Client: The target is proteasome subunit alpha from the Asgard group.

Target sequence: MLGPQSMGYDRSPLMYSPEGRIIQTEYARESVRRGSIAIGIKSKHGVVLAGLLRVVDLNEPDLKIHKISDTMQAIFAGVAADGRVLISRARLEAEIFKLTYSVPMDVRGLAIKIGDYVQVFTQQGGLRPFGVGMLFGGIDETGPSLQFVDPGGGVVSCKAKAMGEGDSEAIAYLKEKYSDELTTDEMIQIAKEAIHKAARDIELTDDSIAIEIMPYKA

Starting minibinder: MAKELTDEQIEKLFENLLEKADDLSEALNAVLFVKRDYSDNPKFKELSEKSIAKVVNEFMEEGYTIEELKEKFKDYLPDVIDELEEIVKKN

This is the structural model for those sequences.
Amino acid sequence: MLGPQSMGYDRSPLMYSPEGRIIQTEYARESVRRGSIAIGIKSKHGVVLAGLLRVVDLNEPDLKIHKISDTMQAIFAGVAADGRVLISRARLEAEIFKLTYSVPMDVRGLAIKIGDYVQVFTQQGGLRPFGVGMLFGGIDETGPSLQFVDPGGGVVSCKAKAMGEGDSEAIAYLKEKYSDELTTDEMIQIAKEAIHKAARDIELTDDSIAIEIMPYKA
Amino acid sequence: MAKELTDEQIEKLFENLLEKADDLSEALNAVLFVKRDYSDNPKFKELSEKSIAKVVNEFMEEGYTIEELKEKFKDYLPDVIDELEEIVKKN
């Protein structure tokens, strides 16, 4: 008796063990890969966030790119409800920071705060990991900044990042085209093409792609 | 340089959180987080509880029960969500 159902029935006690938490984190990362493709690119000229808008039936499209503060925006891929919770938390942290310190919160500092919160859900029994990857992009005292937060709570500073369905194809294209000298117009076109690479089996229109630009004049 | 927030700054924070929220779920998440993490300050505690009650009442006008809200938010804020009924009754 070695079937998946007998091992799945035994998995309930594993949710409170290190092995079970590793399995849940792997499922959370799969939720990210099943999400609608999300792209971030930064250069010395700014940050671009872009993503594929999924419209089901006759519904209006959900917002893909979210304002966090006057200086930061975010995009996510994965479980939509989880992403909205983290967006709400990010807005809260940025607002309290600005009130407390009288300066805007930096992108990496915010990403670390969100990563710390996410990490709690990988360490405690009875909690499930967030099934979402987050990209925070913006301009702060360090210039353009792009920060990725994975479902395990890790934070990575990125020059460019793709996450979601088809991200391997998008990342390959981004690696081919990336330069820190890219203008915002070039980053927009590269992000659009990366989304096309990720969605190779689907006809896309310009209306299917959400884009936000955060330009920087050094 | 951290500074102590005034009551007026805290009041403005809650106005902004509720005004900028995209929907009731985002509003409730925000005020539940503040209740959880900032209630050592009495003004944060007071306004978070009043704001929670306001948002929950708006959910209930849309047809939700408190039990449905507890289920909806238990994965994100398990400790604070247990207090939901008392907060609403009090405010």

Consultant: All structures and binding changes here are computational predictions, not observations.

Client: The first trial puts threonine in place of Glu26 and serine in place of Ala30, in binder helix 2. Glu26 touches target Ser88 and salt-bridges Arg91; Ala30 grazes target Ser88 and Leu92. Is binding worse?

Consultant: No, it is predicted to be comparable, so the start remains the baseline. Thr26 keeps a backbone hydrogen bond to Ser88 but loses the salt bridge, which seems dispensable.

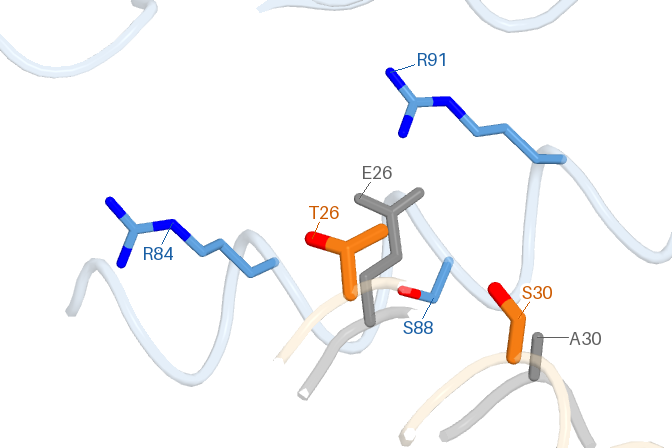
Thr26 and Ala30's replacement Ser30 near target Arg84, Ser88 and Arg91, with old side chains gray, new ones orange and target residues blue. Only one of the repeated predictions is pictured each time, with dashes for its possible hydrogen bonds; some don't hold up in repeat predictions, and the text doesn't count them.

Client: Evaluate glutamate in place of Asp75, which salt-bridges target Arg128 from binder helix 4.

Consultant: There is no discernible effect on predicted affinity, and the baseline stays. The longer side chain adds packing against Arg128 but makes the same charge pair.

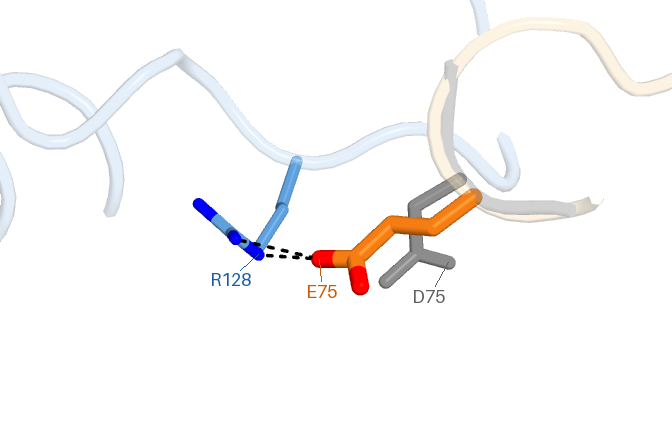
Glutamate in place of Asp75, beside target Arg128.

Client: Does affinity gain from isoleucine in place of Leu5 and leucine in place of Tyr76? Loop residue Leu5 touches target Leu99; Tyr76, in helix 4, hydrogen-bonds to target Asp82 and Tyr117 and touches Val85 and Phe130.

Consultant: No, predicted affinity falls, so neither is kept. The hydrophobic contacts persist, but both hydrogen bonds and binder Asp75's salt bridge disappear. Those losses may contribute, though neither change is isolated.

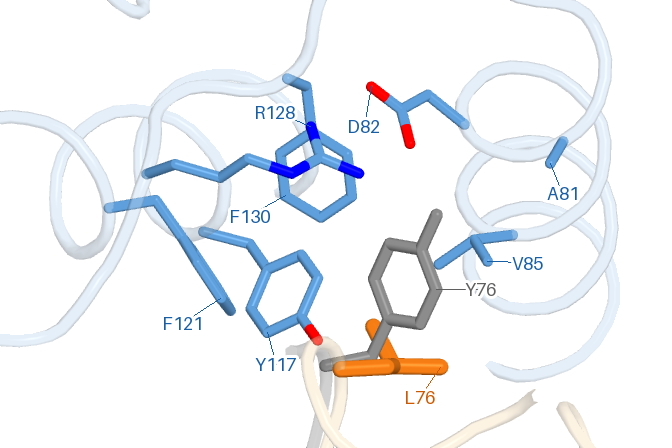
Leucine in place of Tyr76, near target Asp82, Val85, Tyr117 and Phe130.

Client: With tyrosine in place of Leu5 and arginine in place of Leu13, is binding kept, gained or lost? Both leucines touch target Leu99; Leu13, in helix 1, also meets target Glu95 and Ile96.

Consultant: Likely lost, by a large margin, so both leucines stay. No reliable bound arrangement emerges. Forcing a charge against hydrophobic side chains is a plausible but unproven cause.

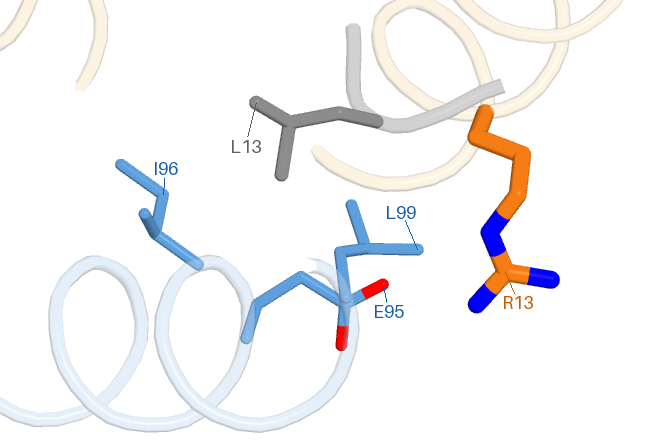
Arginine in place of Leu13, overlaid on the earlier pose near target Glu95, Ile96 and Leu99.

Client: Next come leucine in place of Lys20, in helix 1, and histidine in place of Asn29, in helix 2. Lys20 brushes target Arg91 and Glu95; Asn29 touches target Val85. Is this worse?

Consultant: No, predicted binding is better, and this becomes the baseline. Leu20 lies against target Lys67 and Arg91, with a backbone hydrogen bond to the latter, while His29 still touches Val85. Leucine may suit those basic residues' hydrocarbon stems without repelling them, though histidine could contribute.

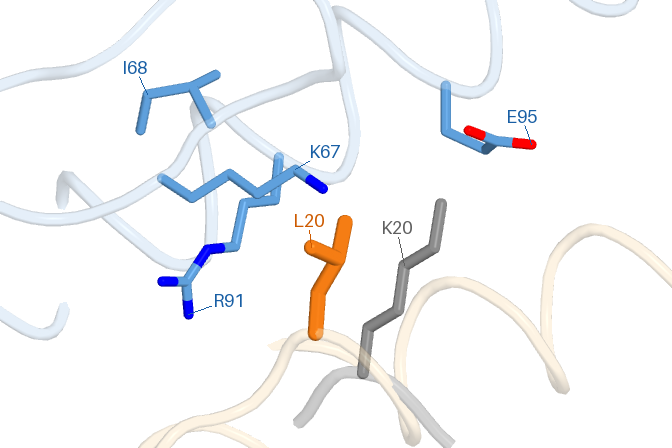
Leucine in place of Lys20, near target Lys67, Ile68, Arg91 and Glu95.

Client: Evaluate proline in place of Leu5, the loop contact with target Leu99.

Consultant: Predicted affinity increases, and proline is carried forward. It retains that contact, while binder Phe44 also reaches Leu99 and binder Phe33 meets target Leu92. Proline's rigidity may steady the loop.

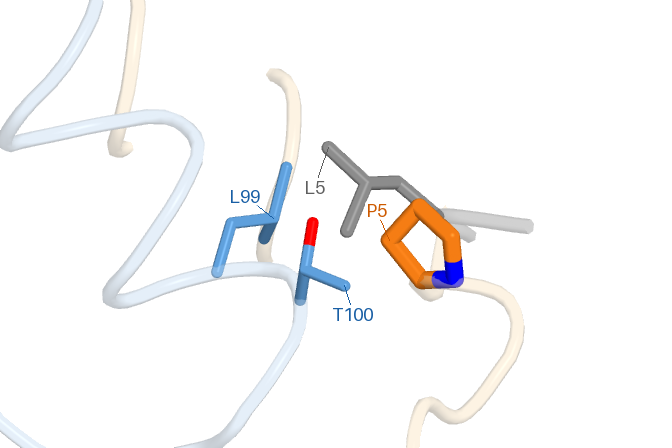
Proline in place of Leu5, beside target Leu99 and Thr100.

Client: Do arginine in place of Lys3 and asparagine in place of Glu26 raise affinity? Loop residue Lys3 hydrogen-bonds backbone to backbone with target Thr100; Glu26 now salt-bridges target Arg84 and Arg91.

Consultant: No, they reduce modelled affinity and are dropped. Arg3 loses the Thr100 bond, and Asn26 trades its bridges for hydrogen bonds to target Ser88 and Arg91. Since uncharged Thr26 is tolerated earlier, the loop change may matter more.

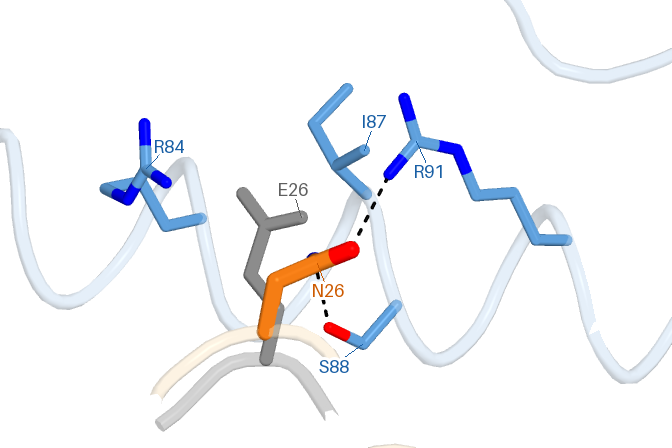
Asparagine in place of Glu26, near target Arg84, Ser88 and Arg91.

Client: Should binding hold, rise or fall with threonine in place of Ser25 and glutamate in place of Asp75? Ser25, in helix 2, has no stable partner; Asp75 now only skims target Phe121 and Leu127.

Consultant: It is expected to rise, and both join the baseline. Thr25 rests against target Arg84, and Glu75 restores the bridge to target Arg128. Either could help, since glutamate's earlier neutral result comes from a design that already has that bridge.

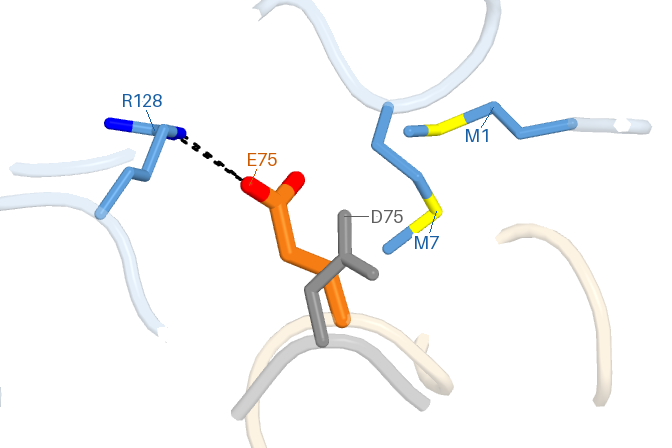
Glutamate in place of Asp75, near target Met1, Met7 and Arg128.

Client: In the binder's loops, take proline in place of Ala2, which grazes target Thr100 and Tyr101, and histidine in place of Leu77, which has no lasting contact. Is binding worse?

Consultant: No, it is computed to be better, and both are kept. Pro2 settles against Thr100 and Tyr101, while His77 stays unengaged. The ring's added packing is a plausible reason, but an indirect histidine effect remains possible.

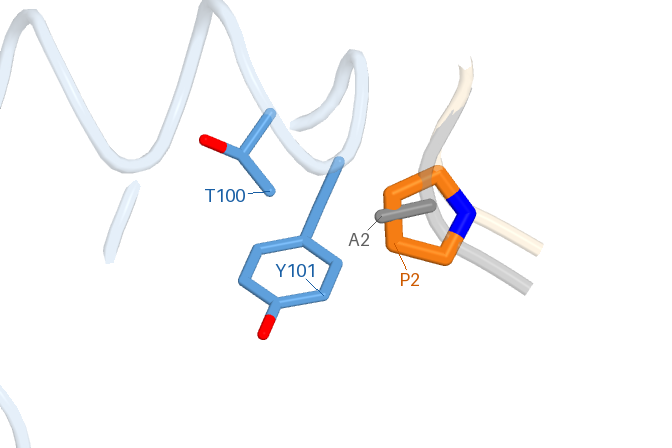
Proline in place of Ala2, beside target Thr100 and Tyr101.

Client: Evaluate lysine in place of Asp23 with isoleucine in place of Phe33. Loop residue Asp23 salt-bridges target Arg84; Phe33, in helix 2, covers target Val85, Arg89 and Tyr117.

Consultant: Predicted affinity decreases sharply, so the baseline stands. Lys23 pairs with target Asp62 but sits near positive Arg84; Ile33 touches target Arg89 and Leu92, leaving Val85 and Tyr117. Repulsion and lost aromatic packing may both hurt.

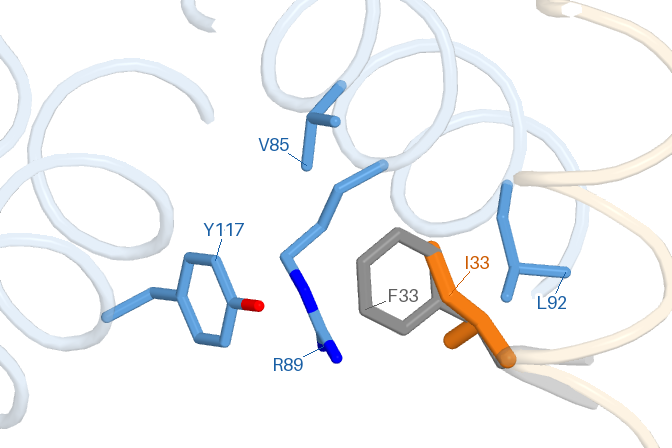
Isoleucine in place of Phe33, near target Val85, Arg89, Leu92 and Tyr117.

Client: Is leucine in place of Phe44 a gain? This helix 3 residue touches target Ile96 and Leu99.

Consultant: No, modelled affinity is about unchanged, and Phe44 stays. Leucine loses both contacts, but binder Met1 picks them up, perhaps compensating.

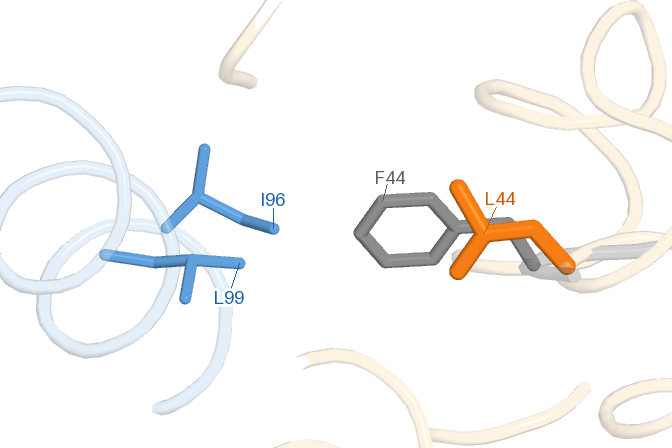
Leucine in place of Phe44, near target Ile96 and Leu99.

Client: Does threonine in place of Glu26, alone, keep, gain or lose binding? Glu26 currently contacts target Arg84, Ser88 and Arg91.

Consultant: It is predicted to keep it, leaving the baseline unchanged. Thr26 retains the first two contacts, again suggesting that this Arg91 bridge is optional.

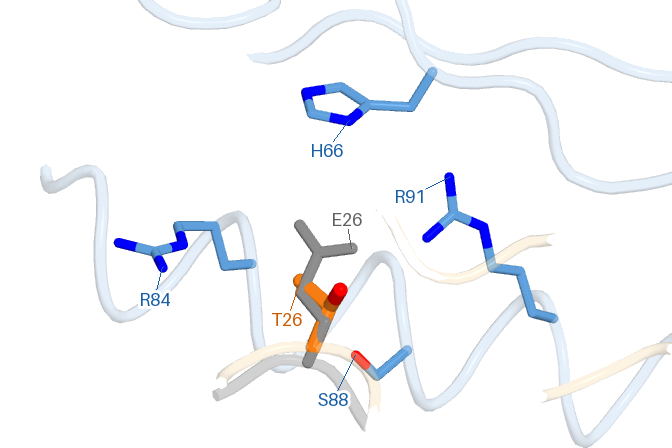
Threonine in place of Glu26, near target Arg84, Ser88 and Arg91.

Client: Is binding worse with tyrosine in place of Pro5 and asparagine in place of Tyr76? Pro5 touches target Leu99; Tyr76 contacts target Asp82, Val85 and Phe130.

Consultant: No, the predictions are comparable, and neither is adopted. Tyr5 keeps Leu99 and hydrogen-bonds to target Thr100, while Asn76 retains only Val85. A gain at one site may offset a loss at the other.

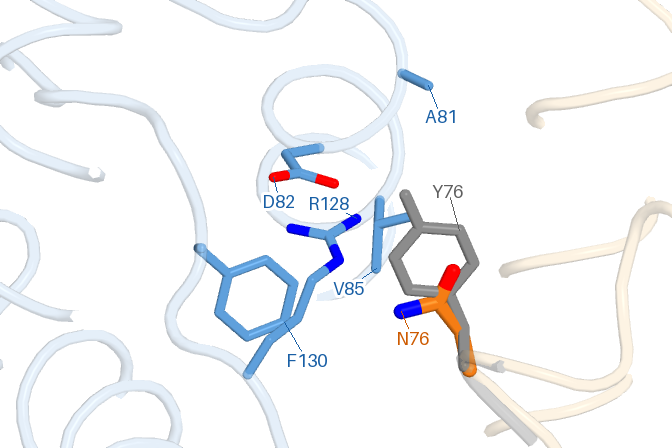
Asparagine in place of Tyr76, near target Asp82, Val85 and Phe130.

Client: Evaluate valine in place of Pro2, which lies against target Thr100 and Tyr101.

Consultant: No discernible effect on affinity is predicted, so proline stays. Valine touches both residues, suggesting that another compact nonpolar side chain serves equally well.

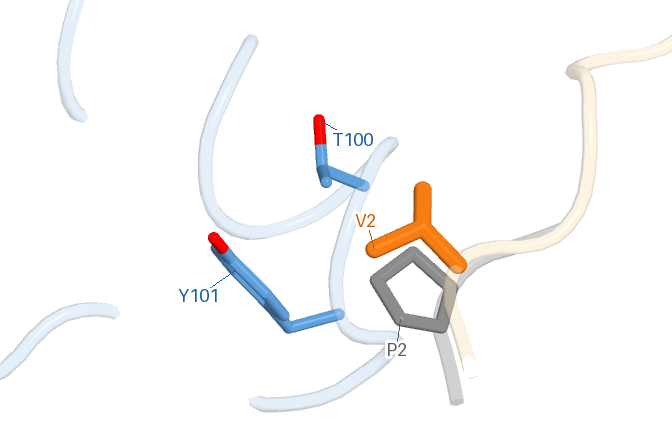
Valine in place of Pro2, beside target Thr100 and Tyr101.

Client: Does tyrosine in place of Glu26, the partner of target Arg84, Ser88 and Arg91, improve affinity?

Consultant: No, computed affinity is similar, and Glu26 remains. Tyrosine hydrogen-bonds to target His66 and reaches Ile87, perhaps balancing the lost salt bridges from binder positions 23 and 26.

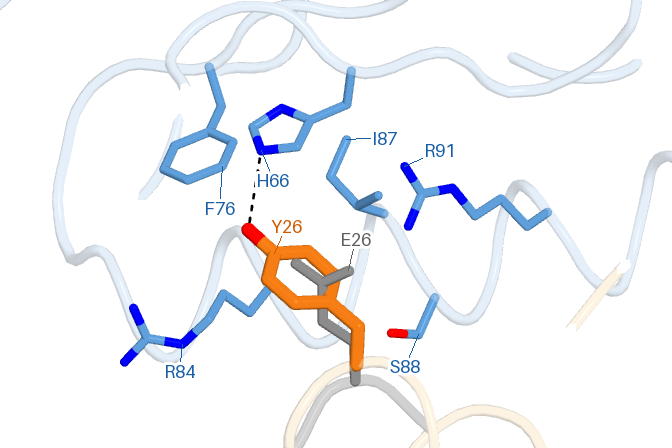
Tyrosine in place of Glu26, near target His66, Arg84 and Ile87.

Client: Consider glutamate in place of both Leu20 and Arg36. Leu20 touches target Lys67 and Arg91; Arg36, in helix 2, sits near like-charged target Arg89. Is binding kept, gained or lost?

Consultant: Some is likely lost, so both changes are discarded. Glu36 finds no stable partner. Glu20 loses leucine's packing and approaches negative target Glu95, which loses its hydrogen bond with binder Asn16. That disruption may outweigh any repulsion relieved at position 36.

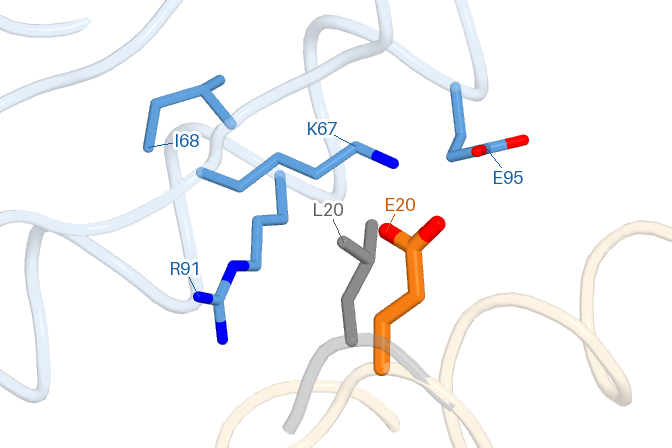
Glutamate in place of Leu20, near target Lys67, Arg91 and Glu95.

Client: Is aspartate in place of Ala21, a loop residue just brushing target Arg91, a gain?

Consultant: No, it greatly reduces predicted affinity, and alanine stays. Asp21 makes no lasting contact, binder Leu17 leaves target Arg91 and Glu95, and binder Leu20 leaves target Lys67. The larger, charged residue may disturb the neighbouring packing.

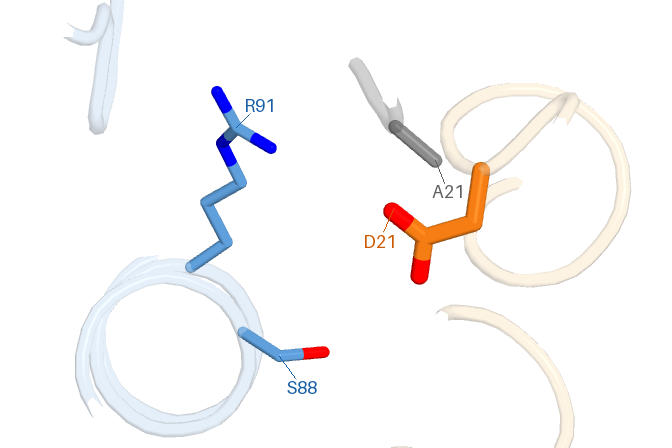
Aspartate in place of Ala21, near target Ser88 and Arg91.

Client: Evaluate tryptophan in place of Asp22, which salt-bridges target Arg91 from the same loop.

Consultant: Modelled affinity shows no discernible change, so Asp22 stays. Tryptophan rests on target Leu63, apparently an even trade of charge pairing for hydrophobic contact.

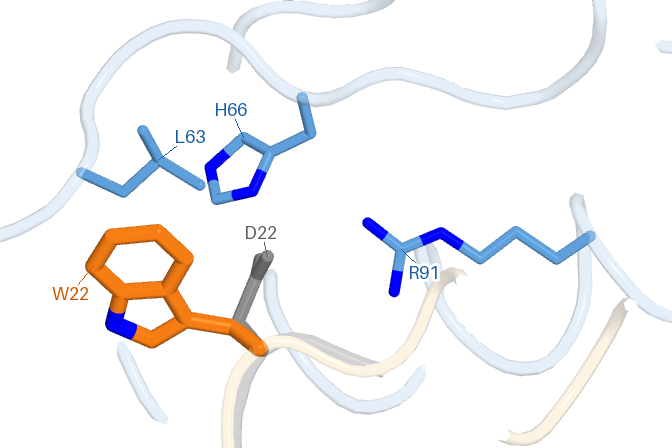
Tryptophan in place of Asp22, near target Leu63, His66 and Arg91.

Client: Which design is best overall?

Consultant: The one carrying Pro2, Pro5, Leu20, Thr25, His29, Glu75 and His77, predicted to bind far better than the start.

Final sequence: MPKEPTDEQIEKLFENLLELADDLTEALHAVLFVKRDYSDNPKFKELSEKSIAKVVNEFMEEGYTIEELKEKFKEYHPDVIDELEEIVKKN

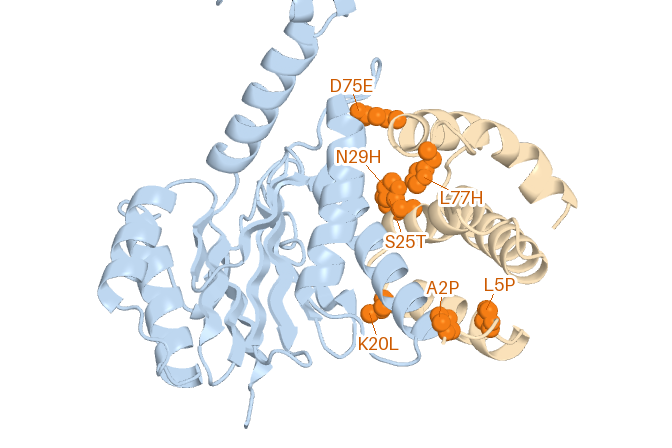
The final complex, with the target pale blue, the binder pale orange and side chains differing from the start as orange spheres.

Client: What does this target want from a binder?

Consultant: The predictions favor nonpolar packing bordered by acidic residues. Binder Pro5 and proline or valine at position 2 suit target Leu99 through Tyr101. Binder leucines 13, 17 and 20 cover the target helix from Arg91 to Leu99, while binder Phe33 covers target Val85 and Tyr117. Binder Asp23 and Glu75 pair with target Arg84 and Arg128. Only Pro5 shows a gain in isolation; the other gains come in pairs.

Binder positions 22, 26 and 44 tolerate some variety, and the evidence on Tyr76 is mixed. The predictions favor keeping Ala21 and avoiding aspartate there. Less certainly, because the changes are paired, they disfavor arginine at 3 or 13, glutamate at 20, lysine at 23 and isoleucine at 33.